# Antibody mutations at an interface with SepF

The target was the archaeal cell division protein SepF.

Target sequence: MVANSPQMRRIPDEQFFDLRNWSADKAEDYGEKASMLVHTMMLSKAEQVNQITTELHDGNIILIDFTPLTSDQETLHKILAELERAVADVDGDLVGVSQKWIVITPKSVRVSRKKLAL

Starting antibody Fv, with heavy (HC) and light (LC) chains each numbered sequentially: VH: QVQLVQSGAEVKKPGASVKVSCKAFGYTSTVLFMHWVRQAPGQGLEWVGWILPVLGTTNYAQKFQGRVTMTRDTSISTAYMELSRLRSDDTAVYYCARTTYDSLGLAIWGQGTMVTVSS VL: DIQMTQSPSSVSASVGDRVTIACRASESISNSLNWYQQRPGKAPQLLIYAADNLESGVPSRFSGSGSGTDFTLTINSLQPEDFATYYCQQDGSTPWTFGGGTKLEIK

Nothing here was measured; every structure and every effect on binding is a prediction.

## 1. HC Leu104His/LC Thr94Gln

HC Leu104, in CDR-H3, lay against the target's helical Glu74 and His77, while LC Thr94, in CDR-L3, grazed target Gln73. Compared with the starting design, the first reference, these mutations produced looser predicted binding.

HC His104 hydrogen-bonded to target Glu74 and LC Gln94 to target Gln73, but HC Phe33, Val54 and Thr100 each lost an interaction. The new polar bonds apparently did not repay those losses.

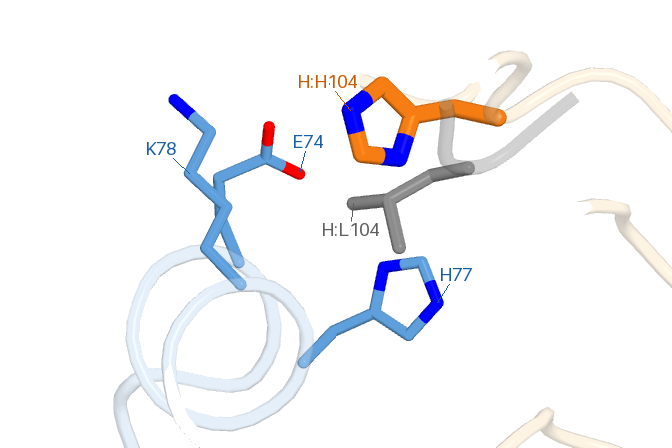
HC Leu104His near target Glu74 and His77, with the old side chain gray, the new one orange and target residues blue. These views use one predicted model apiece and draw its polar contacts as dashes; a bond that most other predictions lack is treated as absent in the text.

## 2. HC Leu55Ile

HC Leu55, in CDR-H2, rested on Ile102 in a target strand. For this mutant, modelled association was disfavored relative to the reference.

Isoleucine kept that contact and reached target Phe66, but HC Phe33 lost target Leu76. Branching nearer the backbone may have shifted the fit despite similar hydrophobicity.

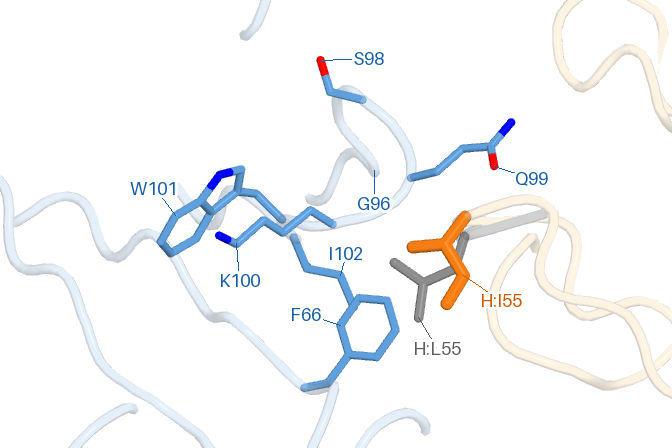
HC Leu55Ile beside target Phe66 and Ile102.

## 3. HC Val54Leu/Tyr101Glu

HC Val54, in CDR-H2, touched target Ile102; HC Tyr101, in CDR-H3, covered target Ala81 and Glu84 and hydrogen-bonded to the latter. The mutant was predicted to be a far worse binder than the reference.

No reliable pose emerged. Replacing an aromatic ring with a carboxylate near target Glu84 could cause repulsion, though neither mutation was tested alone.

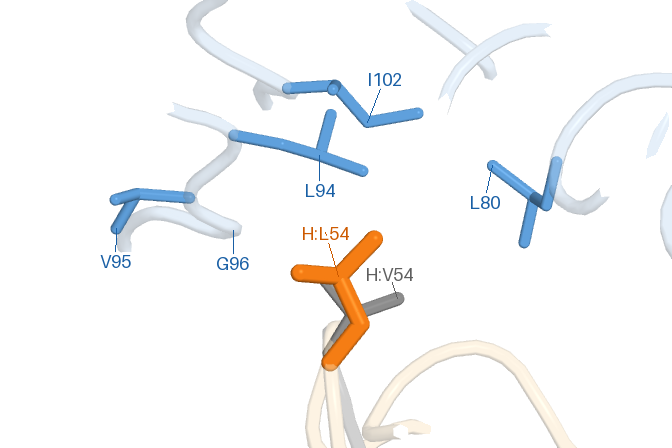
HC Val54Leu near target Leu94, Val95 and Ile102.

## 4. HC Val31Ala

HC Val31, in CDR-H1, bridged the target's helix (Leu80, Glu84) and strand (Leu94). Trimming it to alanine produced weaker computed binding.

The pose was uncertain, but a lone methyl group probably could not fill the largely hydrophobic space valine had occupied.

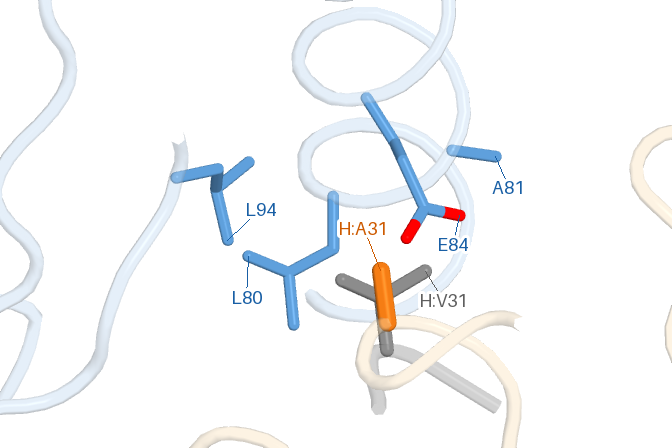
HC Val31Ala among target Leu80, Glu84 and Leu94.

## 5. HC Ser29Arg

HC Ser29, in CDR-H1, hydrogen-bonded to target Glu84. The short version for arginine here: much worse predicted binding.

The complex could not be modelled with confidence. Although arginine can pair with glutamate, it may have been too long for a spot where a short hydroxyl side chain already reached.

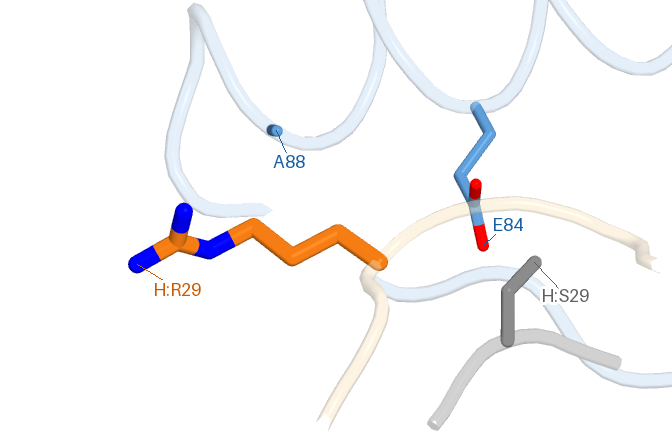
HC Ser29Arg laid onto the reference pose, near target Glu84 and Ala88.

## 6. HC Leu32Lys/Leu52His

HC Leu32, in CDR-H1, brushed target His77, and HC Leu52, in CDR-H2, sat against target Leu80. Compared with the reference, the pair gave far looser predicted binding.

Without a dependable structure, the cause remained open. Both mutations made hydrophobic positions polar, which could have disturbed the interface or the loops themselves.

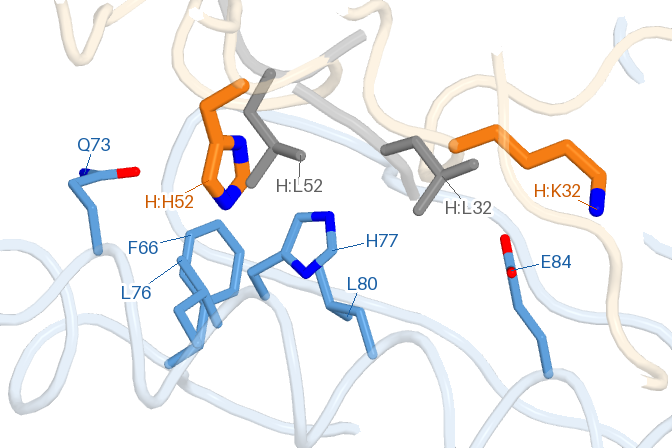
HC Leu52His and Leu32Lys near target His77 and Leu80.

## 7. HC Phe33Trp/LC Ser32Lys

HC Phe33, in CDR-H1, lay across the target helix at Gln73, Leu76 and His77; LC Ser32, in CDR-L1, had no consistent partner. With these mutations, predicted association was strongly favored over the reference, and the mutant replaced it.

HC Trp33 covered the same residues with a larger ring, LC Lys32 formed a salt bridge with target Glu74, and HC Gly56 gained a backbone hydrogen bond to target Gln99. Broader packing and charge pairing may both have contributed.

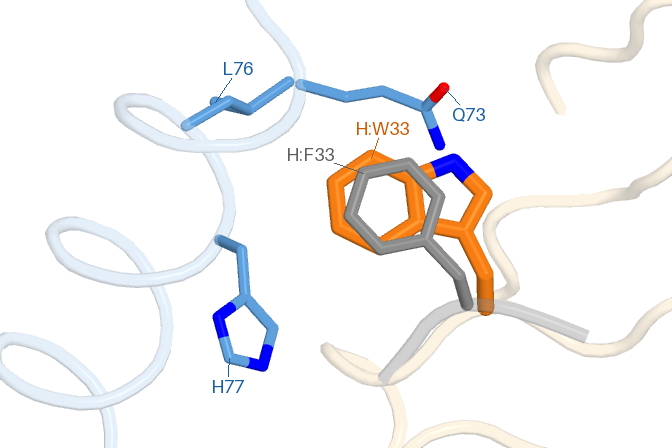
HC Phe33Trp against target Gln73, Leu76 and His77.

## 8. HC Leu32Arg/Leu55Gly

HC Leu32 still only skimmed target His77, while HC Leu55 now touched target Gln99 and Ile102. This mutant was computed to be a far worse binder than the reference.

No trustworthy pose resulted. Glycine removed a packing side chain and arginine introduced charge at a hydrophobic position; either could have been responsible.

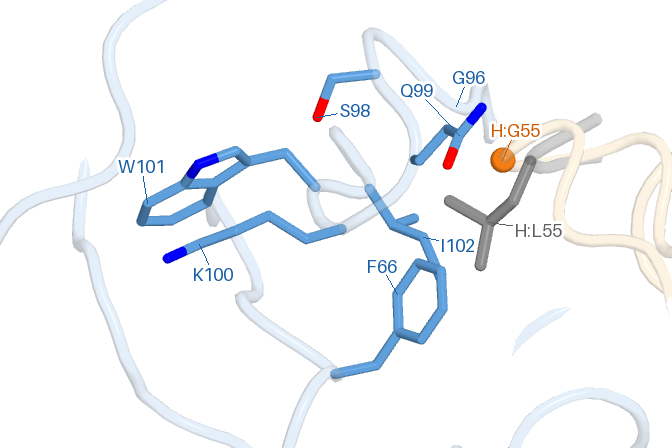
HC Leu55Gly near target Gln99 and Ile102.

## 9. HC Val54Glu/Gly56His

HC Val54 contacted target Ile102 and shared a main-chain hydrogen bond with target Gly96; HC Gly56 had its backbone bond to target Gln99. What the pair produced was weaker predicted binding.

HC Glu54 kept the main-chain bond but traded the packing for a salt bridge with target Arg113. HC His56 made only glancing contacts, and HC Trp50, Leu52 and Leu55 lost packing, although HC Thr30 and Leu32 gained interactions. The losses across CDR-H2 plausibly outweighed the gains.

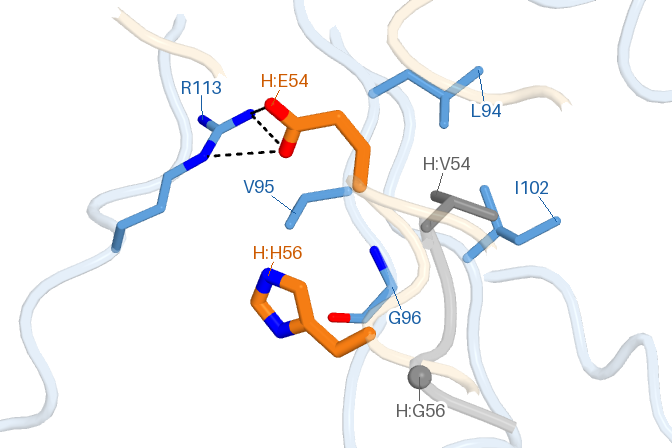
HC Val54Glu and Gly56His near target Gly96, Ile102 and Arg113.

## 10. HC Leu55Phe

HC Leu55 leaned on target Gln99 and Ile102. In short, phenylalanine gave better expected binding, and this mutant became the reference.

The ring kept both contacts and added target Phe66, Lys100 and Trp101, while HC Gly56 lost its hydrogen bond. A broad, flat side chain seemed to fill this loop-and-strand patch better than leucine or isoleucine.

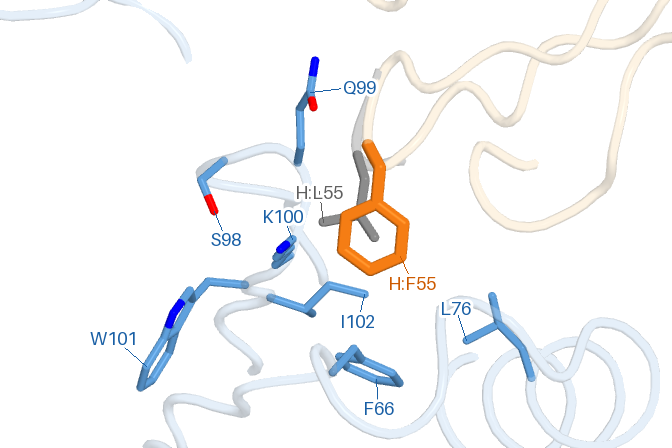
HC Leu55Phe among target Phe66, Gln99, Lys100, Trp101 and Ile102.

## 11. HC Trp33Tyr/Ser103Gly

HC Trp33 spanned target Gln73, Leu76 and His77, the last of which HC Ser103, in CDR-H3, just grazed. Against the reference, the mutations produced looser modelled binding.

HC Tyr33 retained only target Gln73, while HC Gly103 made a backbone hydrogen bond to target His77. Reduced helix coverage was a likely cost, though glycine's flexibility could also have mattered.

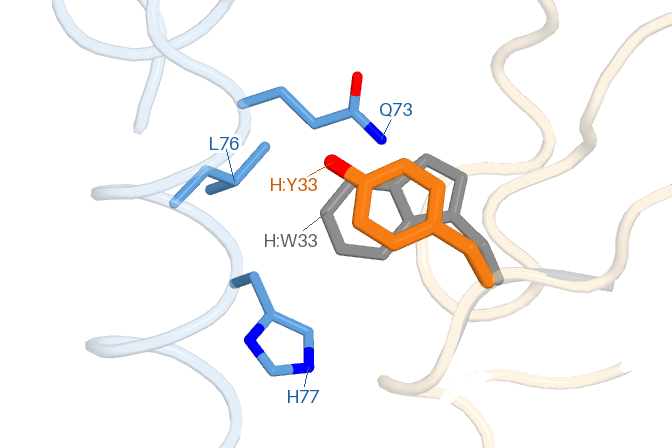
HC Trp33Tyr beside target Gln73, Leu76 and His77.

## 12. HC Gly105Ala/LC Trp96Thr

HC Gly105, in CDR-H3, made no lasting target contact; LC Trp96, in CDR-L3, touched target Gln73. For this mutant, computed association was favored over the reference, and both mutations were carried forward.

Neither new residue steadily touched the target, although HC Tyr101 gained a backbone hydrogen bond to target His77. CDR-H3 may have settled differently, but the direct contacts did not explain the result.

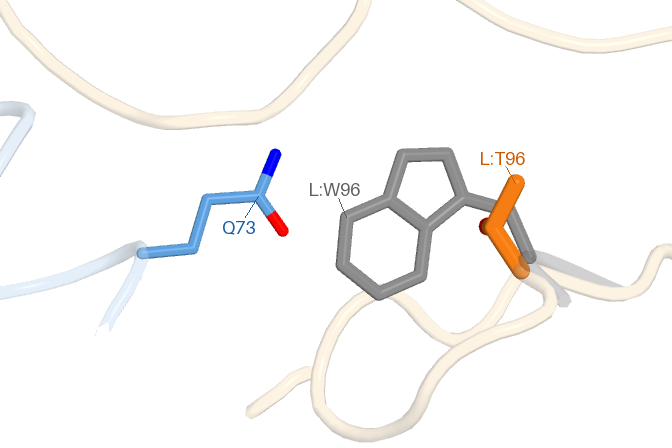
LC Trp96Thr near target Gln73.

## 13. HC Val31Phe/Phe55Tyr

HC Val31 nestled among target Leu80, Glu84 and Leu94, while HC Phe55 covered target Phe66 and Gln99 through Ile102. The mutant was predicted to be a much worse binder than the reference.

Its placement was unreliable. Phenylalanine may have overfilled the valine site, or tyrosine may have buried an unpaired hydroxyl.

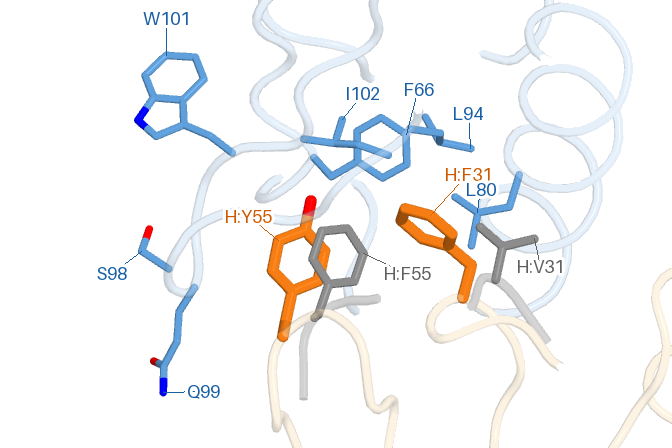
HC Phe55Tyr and Val31Phe near target Phe66, Leu80, Leu94 and Ile102.

## 14. HC Val54Asn/Thr100Asn

HC Val54 touched target Ile102, and HC Thr100, in CDR-H3, made a backbone hydrogen bond to target His77. The two asparagines produced far weaker predicted binding.

HC Asn100 preserved that bond. HC Asn54 left target Ile102 for Val95 and hydrogen-bonded to the backbone of target Leu94 and Gly96. Meanwhile, HC Phe55 exchanged target Gln99, Lys100 and Trp101 for Leu80 and Gly96. A polar residue may have drawn CDR-H2 out of position, though the mutations were not separated.

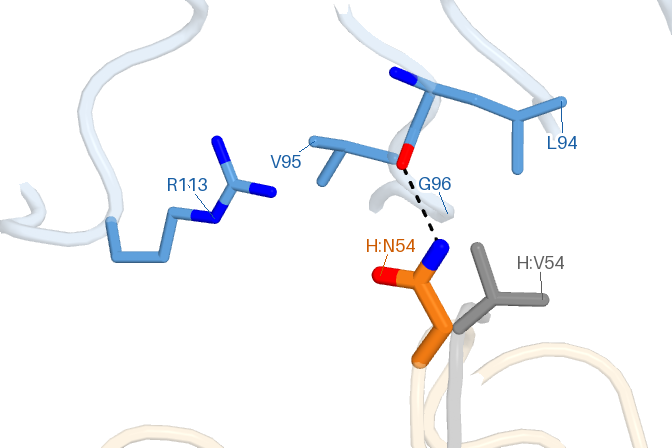
HC Val54Asn near target Leu94, Val95 and Gly96, with the old binder laid onto the new pose.

## 15. HC Phe55Leu

HC Phe55 lay against target Phe66 and Gln99 through Ile102. The short version for restoring leucine: worse expected binding.

Leucine no longer reached target Phe66 or Trp101, and HC Ser103 lost a backbone hydrogen bond. Contacts regained by HC Trp50 and Gly56 apparently could not replace the ring's coverage.

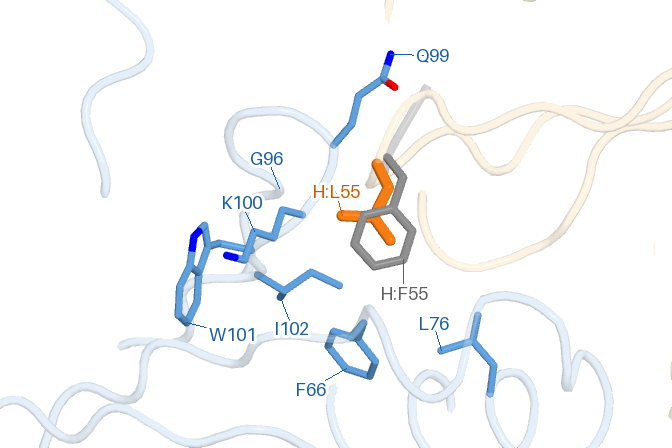
HC Phe55Leu near target Phe66, Trp101 and Ile102.

## 16. HC Trp33Leu/Phe55Leu

HC Trp33 covered target Gln73, Leu76 and His77, and HC Phe55 the patch around target Ile102. Compared with the reference, two leucines gave far looser predicted binding.

HC Leu33 only brushed target Gln73, and HC Leu55 kept just target Gln99 and Ile102. The drop exceeded that for HC Phe55Leu alone, suggesting that tryptophan's reach along the helix mattered in its own right.

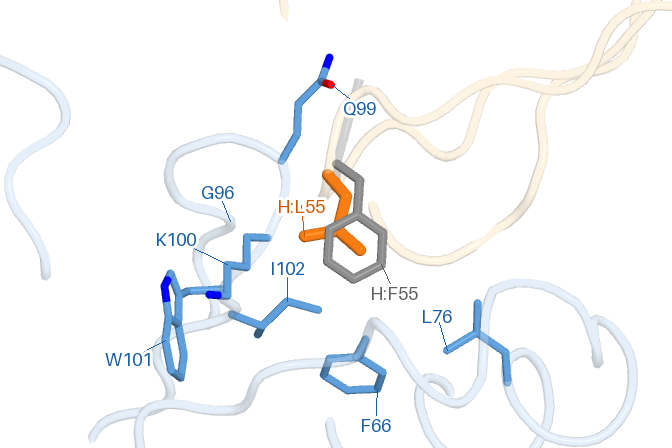
HC Phe55Leu in the double mutant, near target Phe66, Gln99 and Ile102.

## The best design and what SepF wants

Mutant 12 was best overall, predicted to bind far better than the start. It carried HC Phe33Trp/Leu55Phe/Gly105Ala and LC Ser32Lys/Trp96Thr, and its interface was modelled with confidence.

Final sequence: VH: QVQLVQSGAEVKKPGASVKVSCKAFGYTSTVLWMHWVRQAPGQGLEWVGWILPVFGTTNYAQKFQGRVTMTRDTSISTAYMELSRLRSDDTAVYYCARTTYDSLALAIWGQGTMVTVSS VL: DIQMTQSPSSVSASVGDRVTIACRASESISNKLNWYQQRPGKAPQLLIYAADNLESGVPSRFSGSGSGTDFTLTINSLQPEDFATYYCQQDGSTPTTFGGGTKLEIK

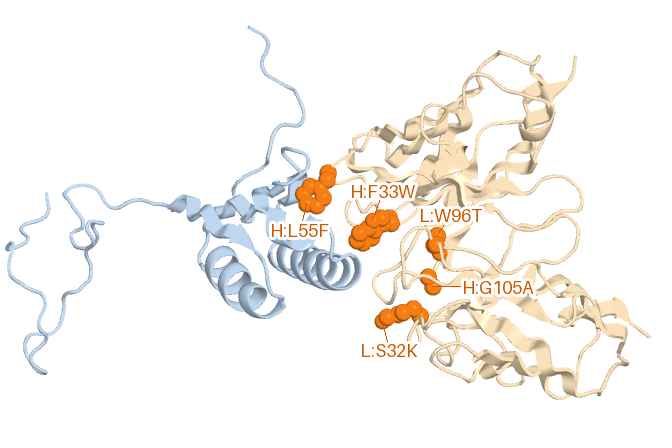
The whole final complex, with the target pale blue, the binder pale orange and side chains differing from the start as orange spheres.

The predictions favored two aromatic anchors: HC Trp33 on the target helix, and HC Phe55 on the patch around target Phe66 and Ile102. Between them, they favored keeping the modest hydrophobic side chains of HC Val31, Leu52 and Val54. Polar contacts completed the preferred interface: HC Ser29 and Tyr101 with target Glu84, LC Lys32 with target Glu74, and CDR-H3 backbone hydrogen bonds with target His77, against which HC Leu104 also rested.

They disfavored shrinking either anchor or HC Val31, and placing arginine at HC position 29. Polar or charged replacements at HC positions 32, 52, 54 and 104 also fared poorly, though only in double mutants. New hydrogen bonds or salt bridges were generally not favored when they came at the expense of existing hydrophobic packing.